# Substitutions in a minibinder directed at a DUF1652 domain-containing protein

The target was a DUF1652 domain-containing protein from Pseudomonadota.

Target sequence: MYSKTELQRVLETAFLPSKCECGLAPNDSLSVKLINPSSGEIELYVASIPVSDLSTSRAIAQVVLSLKEQRDLMAQMTLSMRRLA

Starting binder sequence: MSKKLKRARKKLFADMNEENLLIAINMIKTNISYIRAARKKGDKKAAKKYEDILKEQLPIFKKMLKAYGLKDEVKELEKASSLDEYEKFLNDLQ

The predicted pose of the binder on its target:
């Protein structure tokens, strides 16, 4: 069983080189904001991840992989929009 | 339909943030509006450019739907082929 502080530390290292700002959210949850360290732009924001979804190392790894995939897909969408300008 | 996005959020990680899908939906809808405006003006070069960008966006968005566990919606997207059908699909998803 991980404390919220331990979960925040694990998540903050899991997304490097992206900066991860983990915060507390209601109902025993964490927020995750991934930030491009060079530009300061938000790469992905998740308002609430229940701590119960982060109960084991395997569960944490699955969430991390899913968030990395979503971050990468959002970056591809954002890049496509630059060509509209 | 907001119920679809709420189910996806709950299904994946219980309360996982739907805002990321909504952002992507709005990006595609913006591009569709650019295609329509270019067609209305008769600007074939701009229309082709924006259509090519849409062709790139749709596979990316399909992967996003799969990542959110929205497999039925992937099948619905694959059936769509016109701007009206894509916009209807996106509106129904919200």
């Amino acid at each position: 069983m991980y404390s919220k502080t331990e979960l925040q530390r694990v998540l903050e290292t899991a997304f490097l080189p992206s900066k991860c700002e983990c915060g507390l959210a209601p109902n025993d949850s964490l927020s995750v904001k991934l930030i491009n360290p060079s530009s300061g732009e938000i790469e992905l924001y998740v308002a609430s991840i229940p701590v119960s979804d982060l109960s084991t190392s395997r569960a944490i790894a699955q969430v991390v992989l899913s968030l990395k995939e979503q971050r990468d897909l959002m970056a591809q969408m954002t890049l496509s929009m630059r060509r509209l300008a | 339909m907001s119920k679809k996005l709420k189910r996806a959020r709950k299904k994946l990680f219980a309360d996982m943030n739907e805002e990321n899908l909504l952002i992507a939906i709005n990006m595609i809808k913006t591009n569709i509006s650019y295609i329509r405006a270019a067609r209305k003006k008769g600007d074939k070069k701009a229309a082709k450019k924006y259509e090519d960008i849409l062709k790139e966006q749709l596979p990316i968005f399909k992967k996003m739907l799969k990542a959110y566990g929205l497999k039925d919606e992937v099948k619905e997207l694959e059936k769509a082929s016109s701007l009206d059908e894509y916009e209807k699909f996106l509106n129904d998803l919200q």

All structures and effects on binding described here came from computed models of the complex, and none was measured.

## Variant 1: I53M+E56R+I60L

I53M+E56R+I60L, in the binder's third helix, was predicted to weaken binding greatly, leaving the starting design as the incumbent. Binder Ile53 had rested against target Ser80, Arg83 and Leu84, and binder Ile60 against target Leu73, Gln76 and Met77. Binder Glu56 had formed a salt bridge with target Arg83, which an arginine would probably repel. The variant could not be placed reliably, so its own contacts were unknown.

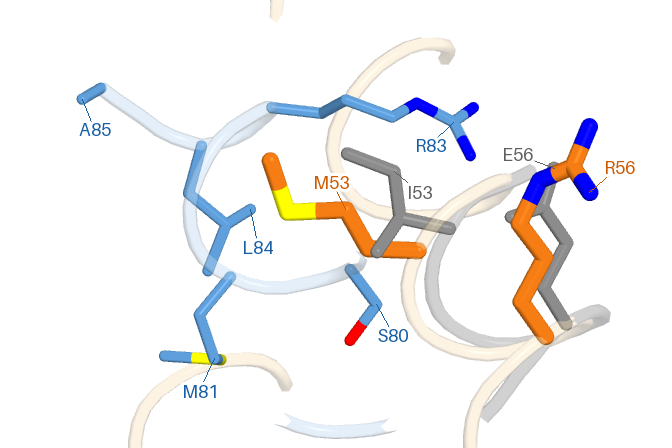
I53M and E56R overlaid on the earlier design's pose near target Ser80, Met81, Arg83, Leu84 and Ala85, with old side chains gray, new ones orange and target residues blue. Only one of the repeated predictions is pictured each time, with dashes for its possible hydrogen bonds; only those that persist from model to model count as bonds in the text.

## Variant 2: M16L+N17S+M27Q

With M16L+N17S+M27Q, the modelled interface deteriorated. In the binder's loop, Leu16 met target Val46 instead of Gln70, and binder Ser17 lost the asparagine's contacts with target Tyr45 and Val46. In the second helix, binder Gln27 retained target Met77 and Met81 but not Thr78. A polar amide may have suited these methionines poorly, although the loop changes could also have been responsible.

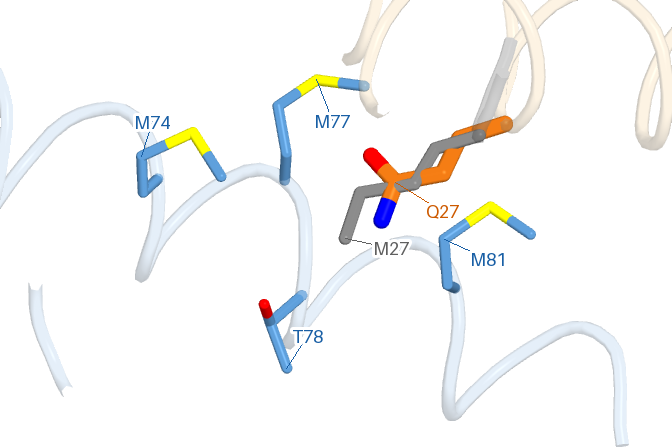
M27Q beside target Met74, Met77, Thr78 and Met81.

## Variant 3: F13A+M27R+E56V

F13A+M27R+E56V was predicted to be strongly deleterious, and no trustworthy complex emerged. Binder Phe13 had only grazed target Pro50, making the other substitutions likelier causes. One put a charge where binder Met27 had lain against target methionines, and the other removed the acidic partner of target Arg83.

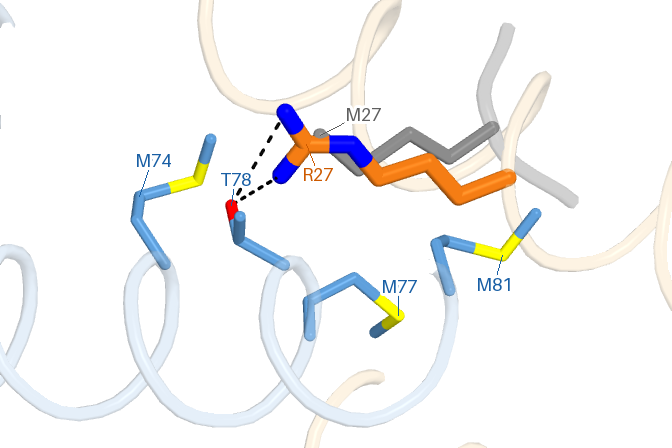
M27R with target Met74, Met77, Thr78 and Met81.

## Variant 4: N17E+E56K+I60V

For N17E+E56K+I60V, predicted affinity decreased sharply, and the binder's placement was uncertain. The charge facing target Arg83 had again been reversed. In addition, valine offered less reach than binder Ile60 toward target Leu73 and Met77, and the loop asparagine beside the target's strand was gone. Any of these could have contributed.

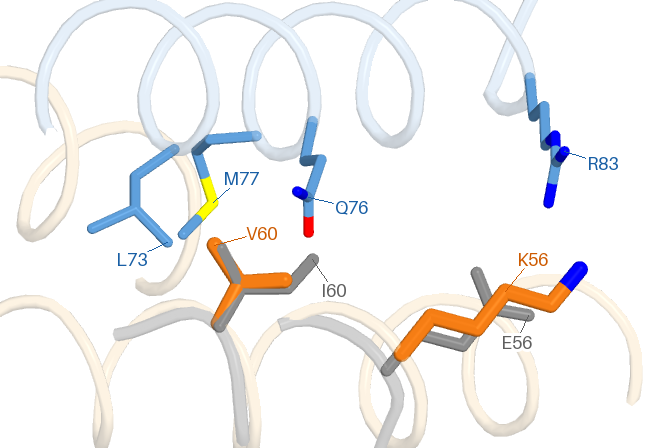
I60V and E56K near target Leu73, Gln76, Met77 and Arg83.

## Variant 5: R9H+F13S+A67Y

R9H+F13S+A67Y was predicted to weaken binding. Binder Ala67, in the third helix, had scarcely reached target Glu69, whereas the tyrosine lay against target Ser66 and Gln70 and hydrogen-bonded to Ser66. Binder position 9 had no stable target contact before or after, and position 13 lost only its marginal one. The contacts did not explain the decline.

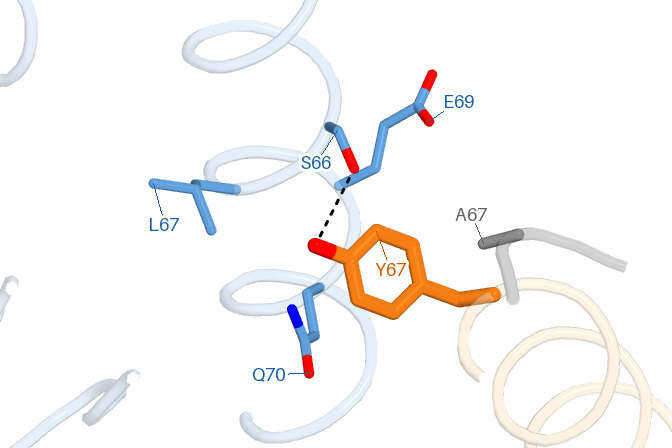
A67Y beside target Ser66, Leu67, Glu69 and Gln70.

## Variant 6: I23F+Y50I+I53Q

After I23F+Y50I+I53Q, the modelled interface deteriorated severely, with no dependable binding arrangement. Binder Ile23 had touched target Met74, and binder Tyr50 and Ile53 had both met target Leu84. A bulky ring may have crowded the first site, or the smaller and more polar replacements may have covered the second poorly.

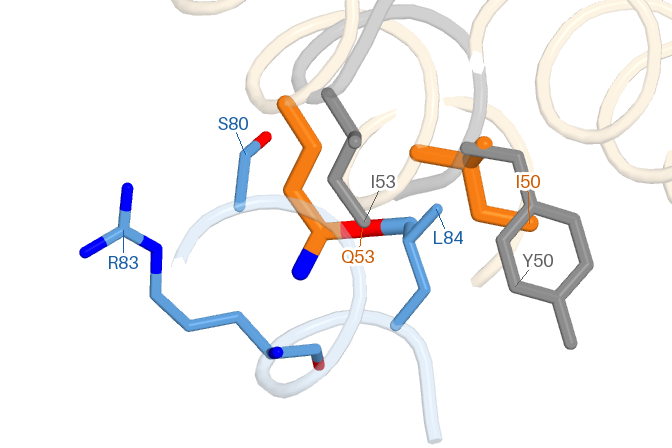
I53Q and Y50I near target Ser80, Arg83 and Leu84.

## Variant 7: N20I+I60N

N20I+I60N brought a large decrease in predicted affinity. Binder Asn20 had hydrogen-bonded to the backbone of target Tyr45, which an isoleucine side chain cannot do, although it touched target Leu44 and Met74. Binder Asn60 gained a hydrogen bond to target Gln76 but lost Met77, and binder Asn17 parted from target Val46. The new contacts apparently failed to repay the loss of a backbone anchor and of nonpolar packing.

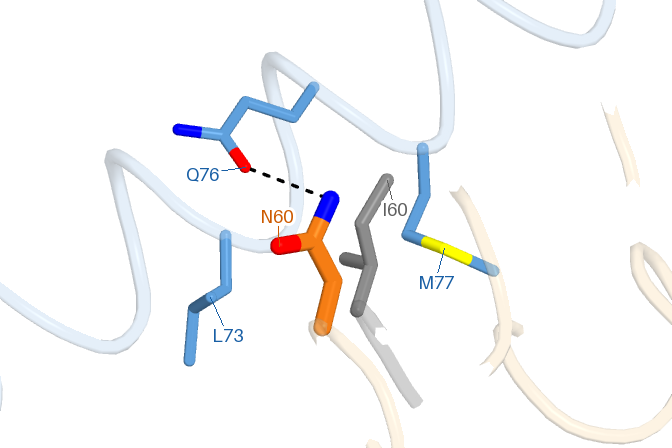
I60N with target Leu73, Gln76 and Met77.

## Variant 8: N17D+E19D+K63F

N17D+E19D+K63F was predicted to be deleterious. Binder Asp17 no longer met target Tyr45 and Val46, and the shorter binder Asp19 lost a glancing contact with that tyrosine. Binder Phe63 simply kept the lysine's contact with target Leu73. Withdrawal from the target's strand was a plausible cost, with no new partner for the ring to offset it.

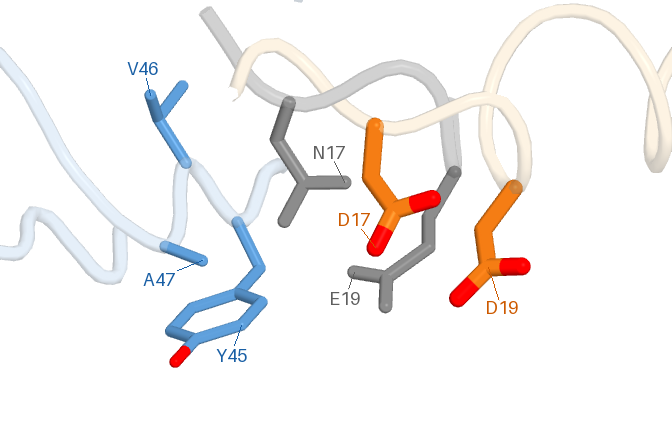
N17D and E19D beside target Tyr45, Val46 and Ala47.

## Variant 9: N17A+I53A+Q57L

With N17A+I53A+Q57L, predicted affinity decreased. Binder Ala17 lost the strand contacts, and Ala53 retained only target Leu84. Binder Leu57 lay against target Met77, Ser80 and Met81 but lacked the glutamine's hydrogen bond to Ser80. Elsewhere, binder Lys49 shifted its hydrogen bond from the backbone of target Arg83 to that of Leu84, binder Asn31 lost that leucine, and binder Ala24 gained target Met77. No single cause could be separated from this rearrangement.

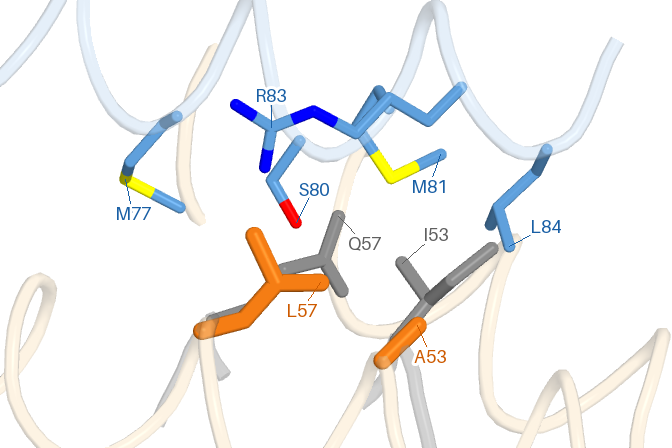
Q57L and I53A near target Met77, Ser80, Met81, Arg83 and Leu84.

## Variant 10: F13V+Q57D

The pair F13V+Q57D was predicted to weaken binding. Binder Asp57 still touched target Met77 and hydrogen-bonded to Ser80, while binder Val13 made no lasting contact. Farther away, binder Asn17 and Tyr68 lost their packing against target Val46 and Gln70, respectively. These losses, or the cost of holding a charge beside a methionine, may have accounted for the result.

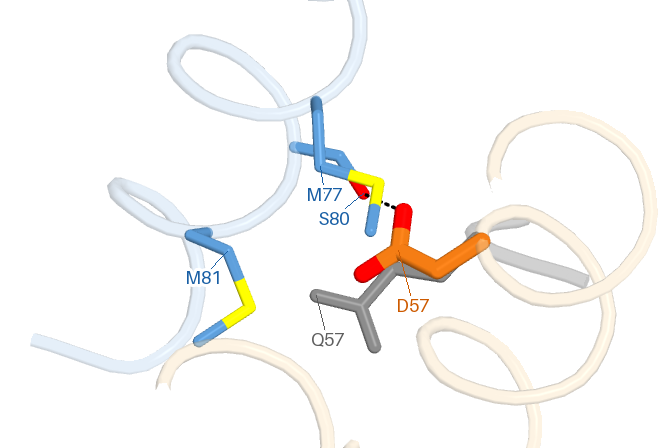
Q57D with target Met77, Ser80 and Met81.

## Variant 11: A24L+A67L

With A24L+A67L, the modelled interface improved greatly, and this variant became the incumbent. Both alanines had been almost out of reach of the target. Binder Leu24, in the second helix, now settled against target Met74 and Met77, and binder Leu67 against target Glu69 and Gln70. Binder Met64 also gained contact with target Gln70. The leucines probably filled vacant space with nonpolar surface while sparing existing hydrogen bonds, though their separate contributions were unresolved.

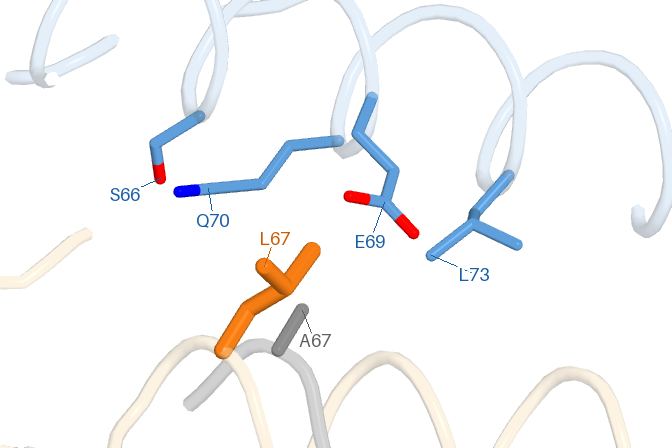
A67L beside target Ser66, Glu69, Gln70 and Leu73.

## Variant 12: Y50V+I53K+L67W

Y50V+I53K+L67W was predicted to be highly deleterious relative to the new incumbent, and it gave no credible docked structure. Binder Lys53 would have brought a positive charge near target Arg83, and binder Val50 would have offered less surface to target Leu84. Tryptophan may also have been too large for the site beside target Glu69 and Gln70.

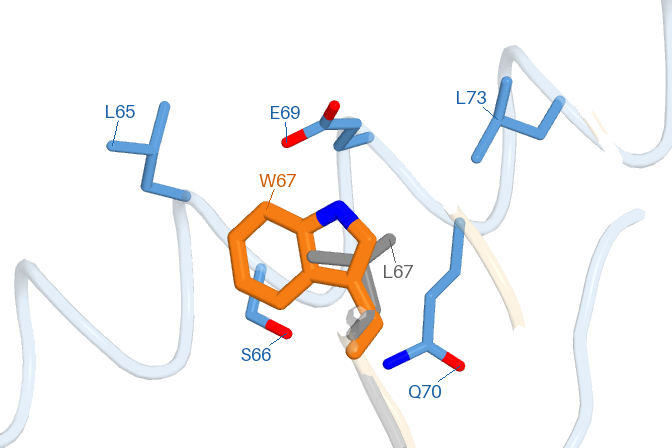
L67W overlaid on the earlier design's pose near target Leu65, Ser66, Glu69, Gln70 and Leu73.

## Variant 13: I53T+D72N

I53T+D72N was predicted to be neutral and was not carried forward. Binder Thr53 kept target Ser80 but lost Arg83 and Leu84, and binder Lys49 lost its hydrogen bond to the target backbone. Position 72, in the binder's fourth helix, had no stable target contact in either form. The lost interactions therefore seemed to contribute little here.

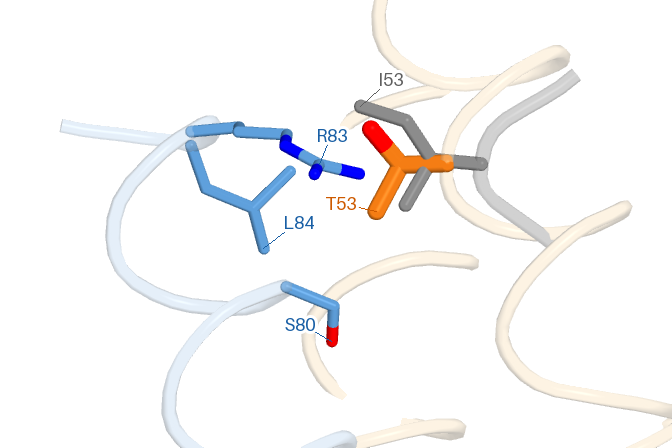
I53T with target Ser80, Arg83 and Leu84.

## Variant 14: K49I+L67Y

Following K49I+L67Y, predicted affinity decreased. Binder Tyr67 spread across target Ser66, Glu69, Gln70 and Leu73 and hydrogen-bonded to Glu69. However, binder Ile49 lost the bond to the backbone of target Arg83, and binder Asn17 lost target Val46. Because that bond had seemed dispensable in variant 13, the tyrosine may have fitted less well than leucine despite its wider reach.

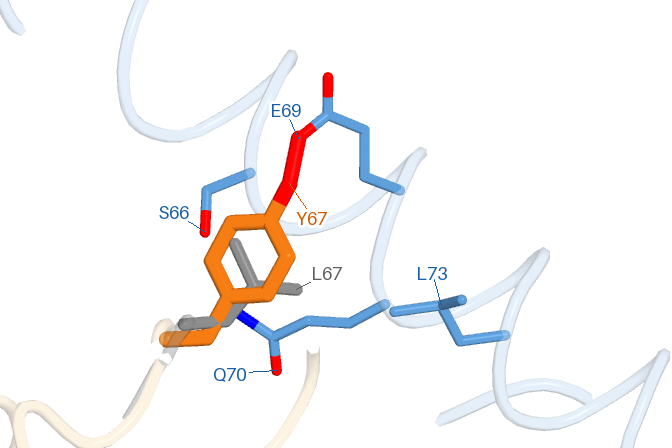
L67Y beside target Ser66, Glu69, Gln70 and Leu73.

## Variant 15: K49H+Y50N+E56Q

K49H+Y50N+E56Q left predicted affinity essentially unchanged, and the incumbent stood. Binder His49 preserved the bond to the backbone of target Arg83 and touched Ala85. Binder Asn50 met target Leu84 and Ala85, bonding to the latter's backbone. Binder Gln56 replaced the salt bridge to target Arg83 with a hydrogen bond, suggesting that a neutral polar partner could suffice, at least alongside these added contacts.

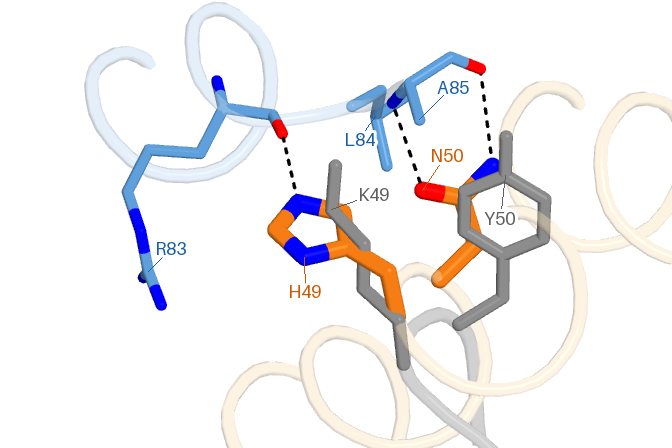
K49H and Y50N near target Arg83, Leu84 and Ala85.

## Variant 16: L24A+Q57L+L67A

Under L24A+Q57L+L67A, the modelled interface deteriorated. Binder Ala24 kept target Met77 but lost Met74, binder Ala67 only brushed target Glu69, and binder Met64 lost target Gln70. Binder Leu57 again traded a hydrogen bond for packing. New contacts from binder Asn20 to target Leu44 and from binder Glu56 to target Ser80 did not compensate. The result was consistent with the value of the two removed leucines, although Q57L confounded the comparison.

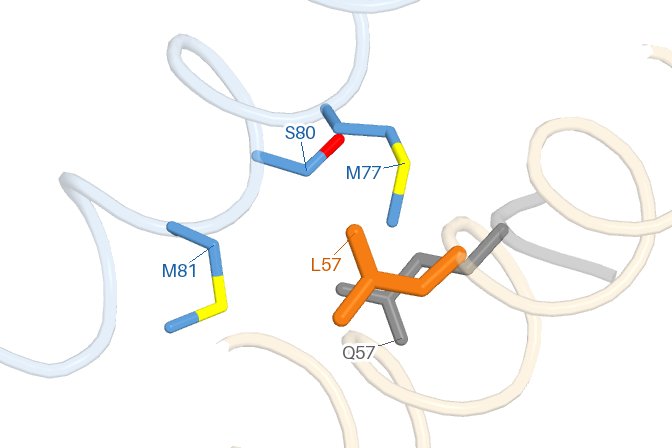
Q57L with target Met77, Ser80 and Met81.

## Variant 17: K49P+I53F+L67P

K49P+I53F+L67P was predicted to weaken binding drastically, and the models established no reliable complex. Proline lacks the backbone amide hydrogen used in helical bonding, so introducing it twice may have distorted the binder's third helix, which carried much of the interface. Binder Phe53 might also have crowded target Ser80, Arg83 and Leu84.

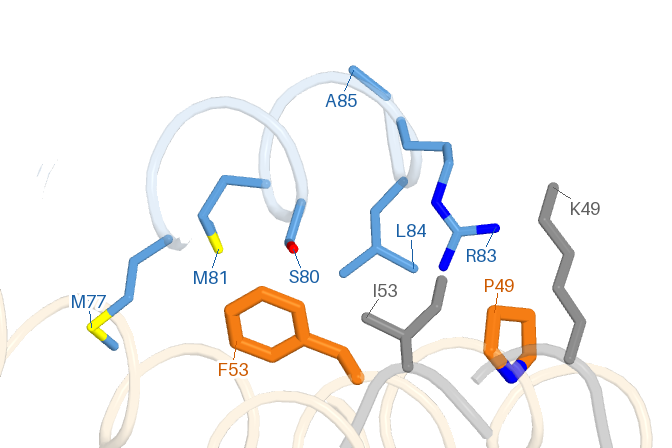
I53F and K49P near target Met77, Ser80, Met81, Arg83, Leu84 and Ala85.

## Variant 18: L12P+F13S+K63R

L12P+F13S+K63R was predicted to strengthen binding and became the incumbent. Binder Arg63 kept the lysine's contact with target Leu73 and added packing and a salt bridge with Glu69, a pairing suited to arginine's long reach and broad charged group. Binder Pro12 and Ser13 made no persistent target contact, but nearby Asp15 gained hydrogen bonds to target Ser66 and Gln70, perhaps through a reshaped loop. Binder Leu67 lost target Gln70. The gain could have come from the salt bridge, the loop or both.

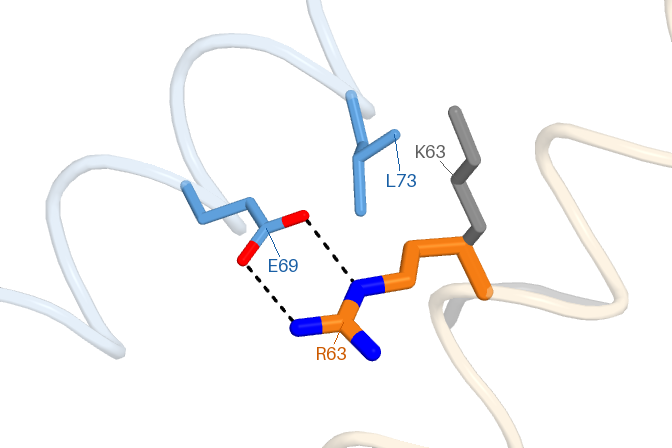
K63R beside target Glu69 and Leu73.

## Variant 19: I53V+E73I

I53V+E73I was predicted to be neutral, so the incumbent was retained. Binder Val53, branched like isoleucine, maintained the contacts with target Ser80, Arg83 and Leu84, while binder position 73 remained without a stable target partner. Binder Lys49 again lost its bond to the target backbone at no evident cost.

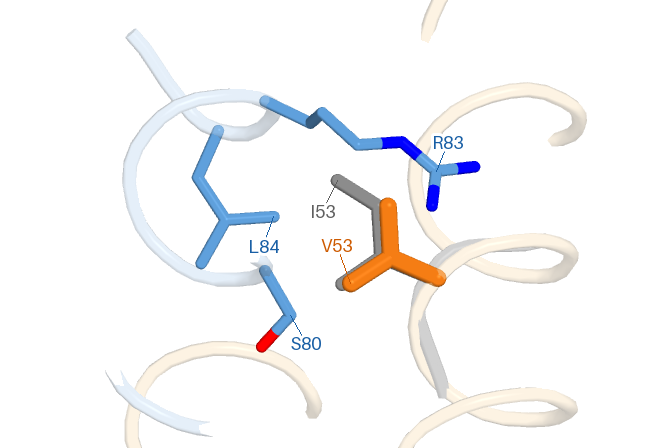
I53V with target Ser80, Arg83 and Leu84.

## The final design and what the predictions favored

The best design was variant 18, which carried L12P+F13S+A24L+K63R+A67L relative to the start. Its interface was modelled with confidence, and its predicted binding was far stronger than that of the starting design.

Final binder sequence: MSKKLKRARKKPSADMNEENLLILINMIKTNISYIRAARKKGDKKAAKKYEDILKEQLPIFKRMLKLYGLKDEVKELEKASSLDEYEKFLNDLQ

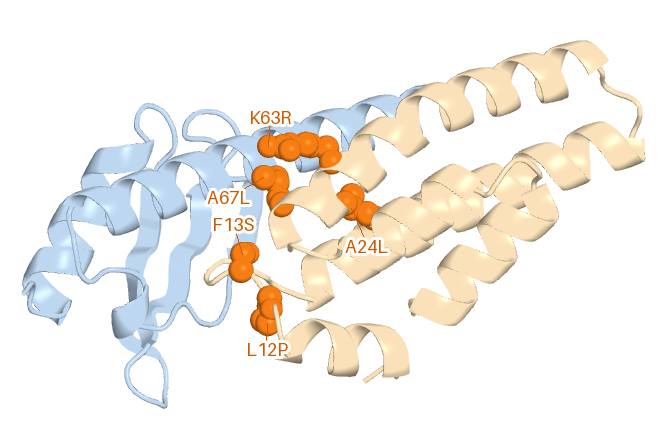
The final complex, with the target pale blue, the binder pale orange and side chains that differ from the start as orange spheres.

The predictions favored a nonpolar binder face along the target helix bearing Leu73, Met74, Met77, Met81 and Leu84. Binder Ile23, Leu24, Met27, Ile28, Ile60 and Met64 supplied its core, and the largest gain came from replacing the alanines at positions 24 and 67 together with leucine.

Around this core, the models favored matched polar partners: binder Asn17 and Asn20 for the backbone of target Tyr45, binder Gln57 for target Ser80, binder Arg63 for target Glu69, and binder Asp15 and Tyr68 for target Gln70. The region facing target Arg83 and Leu84 was more permissive. Binder position 53 accepted isoleucine, valine or threonine, and positions 49, 50 and 56 jointly accepted other hydrogen-bonding residues.

The predictions disfavored designs with a positive charge at binder position 53 or 56, polar residues at 27 or 60, leucine or aspartate at 57, aromatic rings at 67, replacements for Asn17 or Asn20, or prolines in the third helix. Because every variant combined substitutions, these preferences remained inferences about individual positions.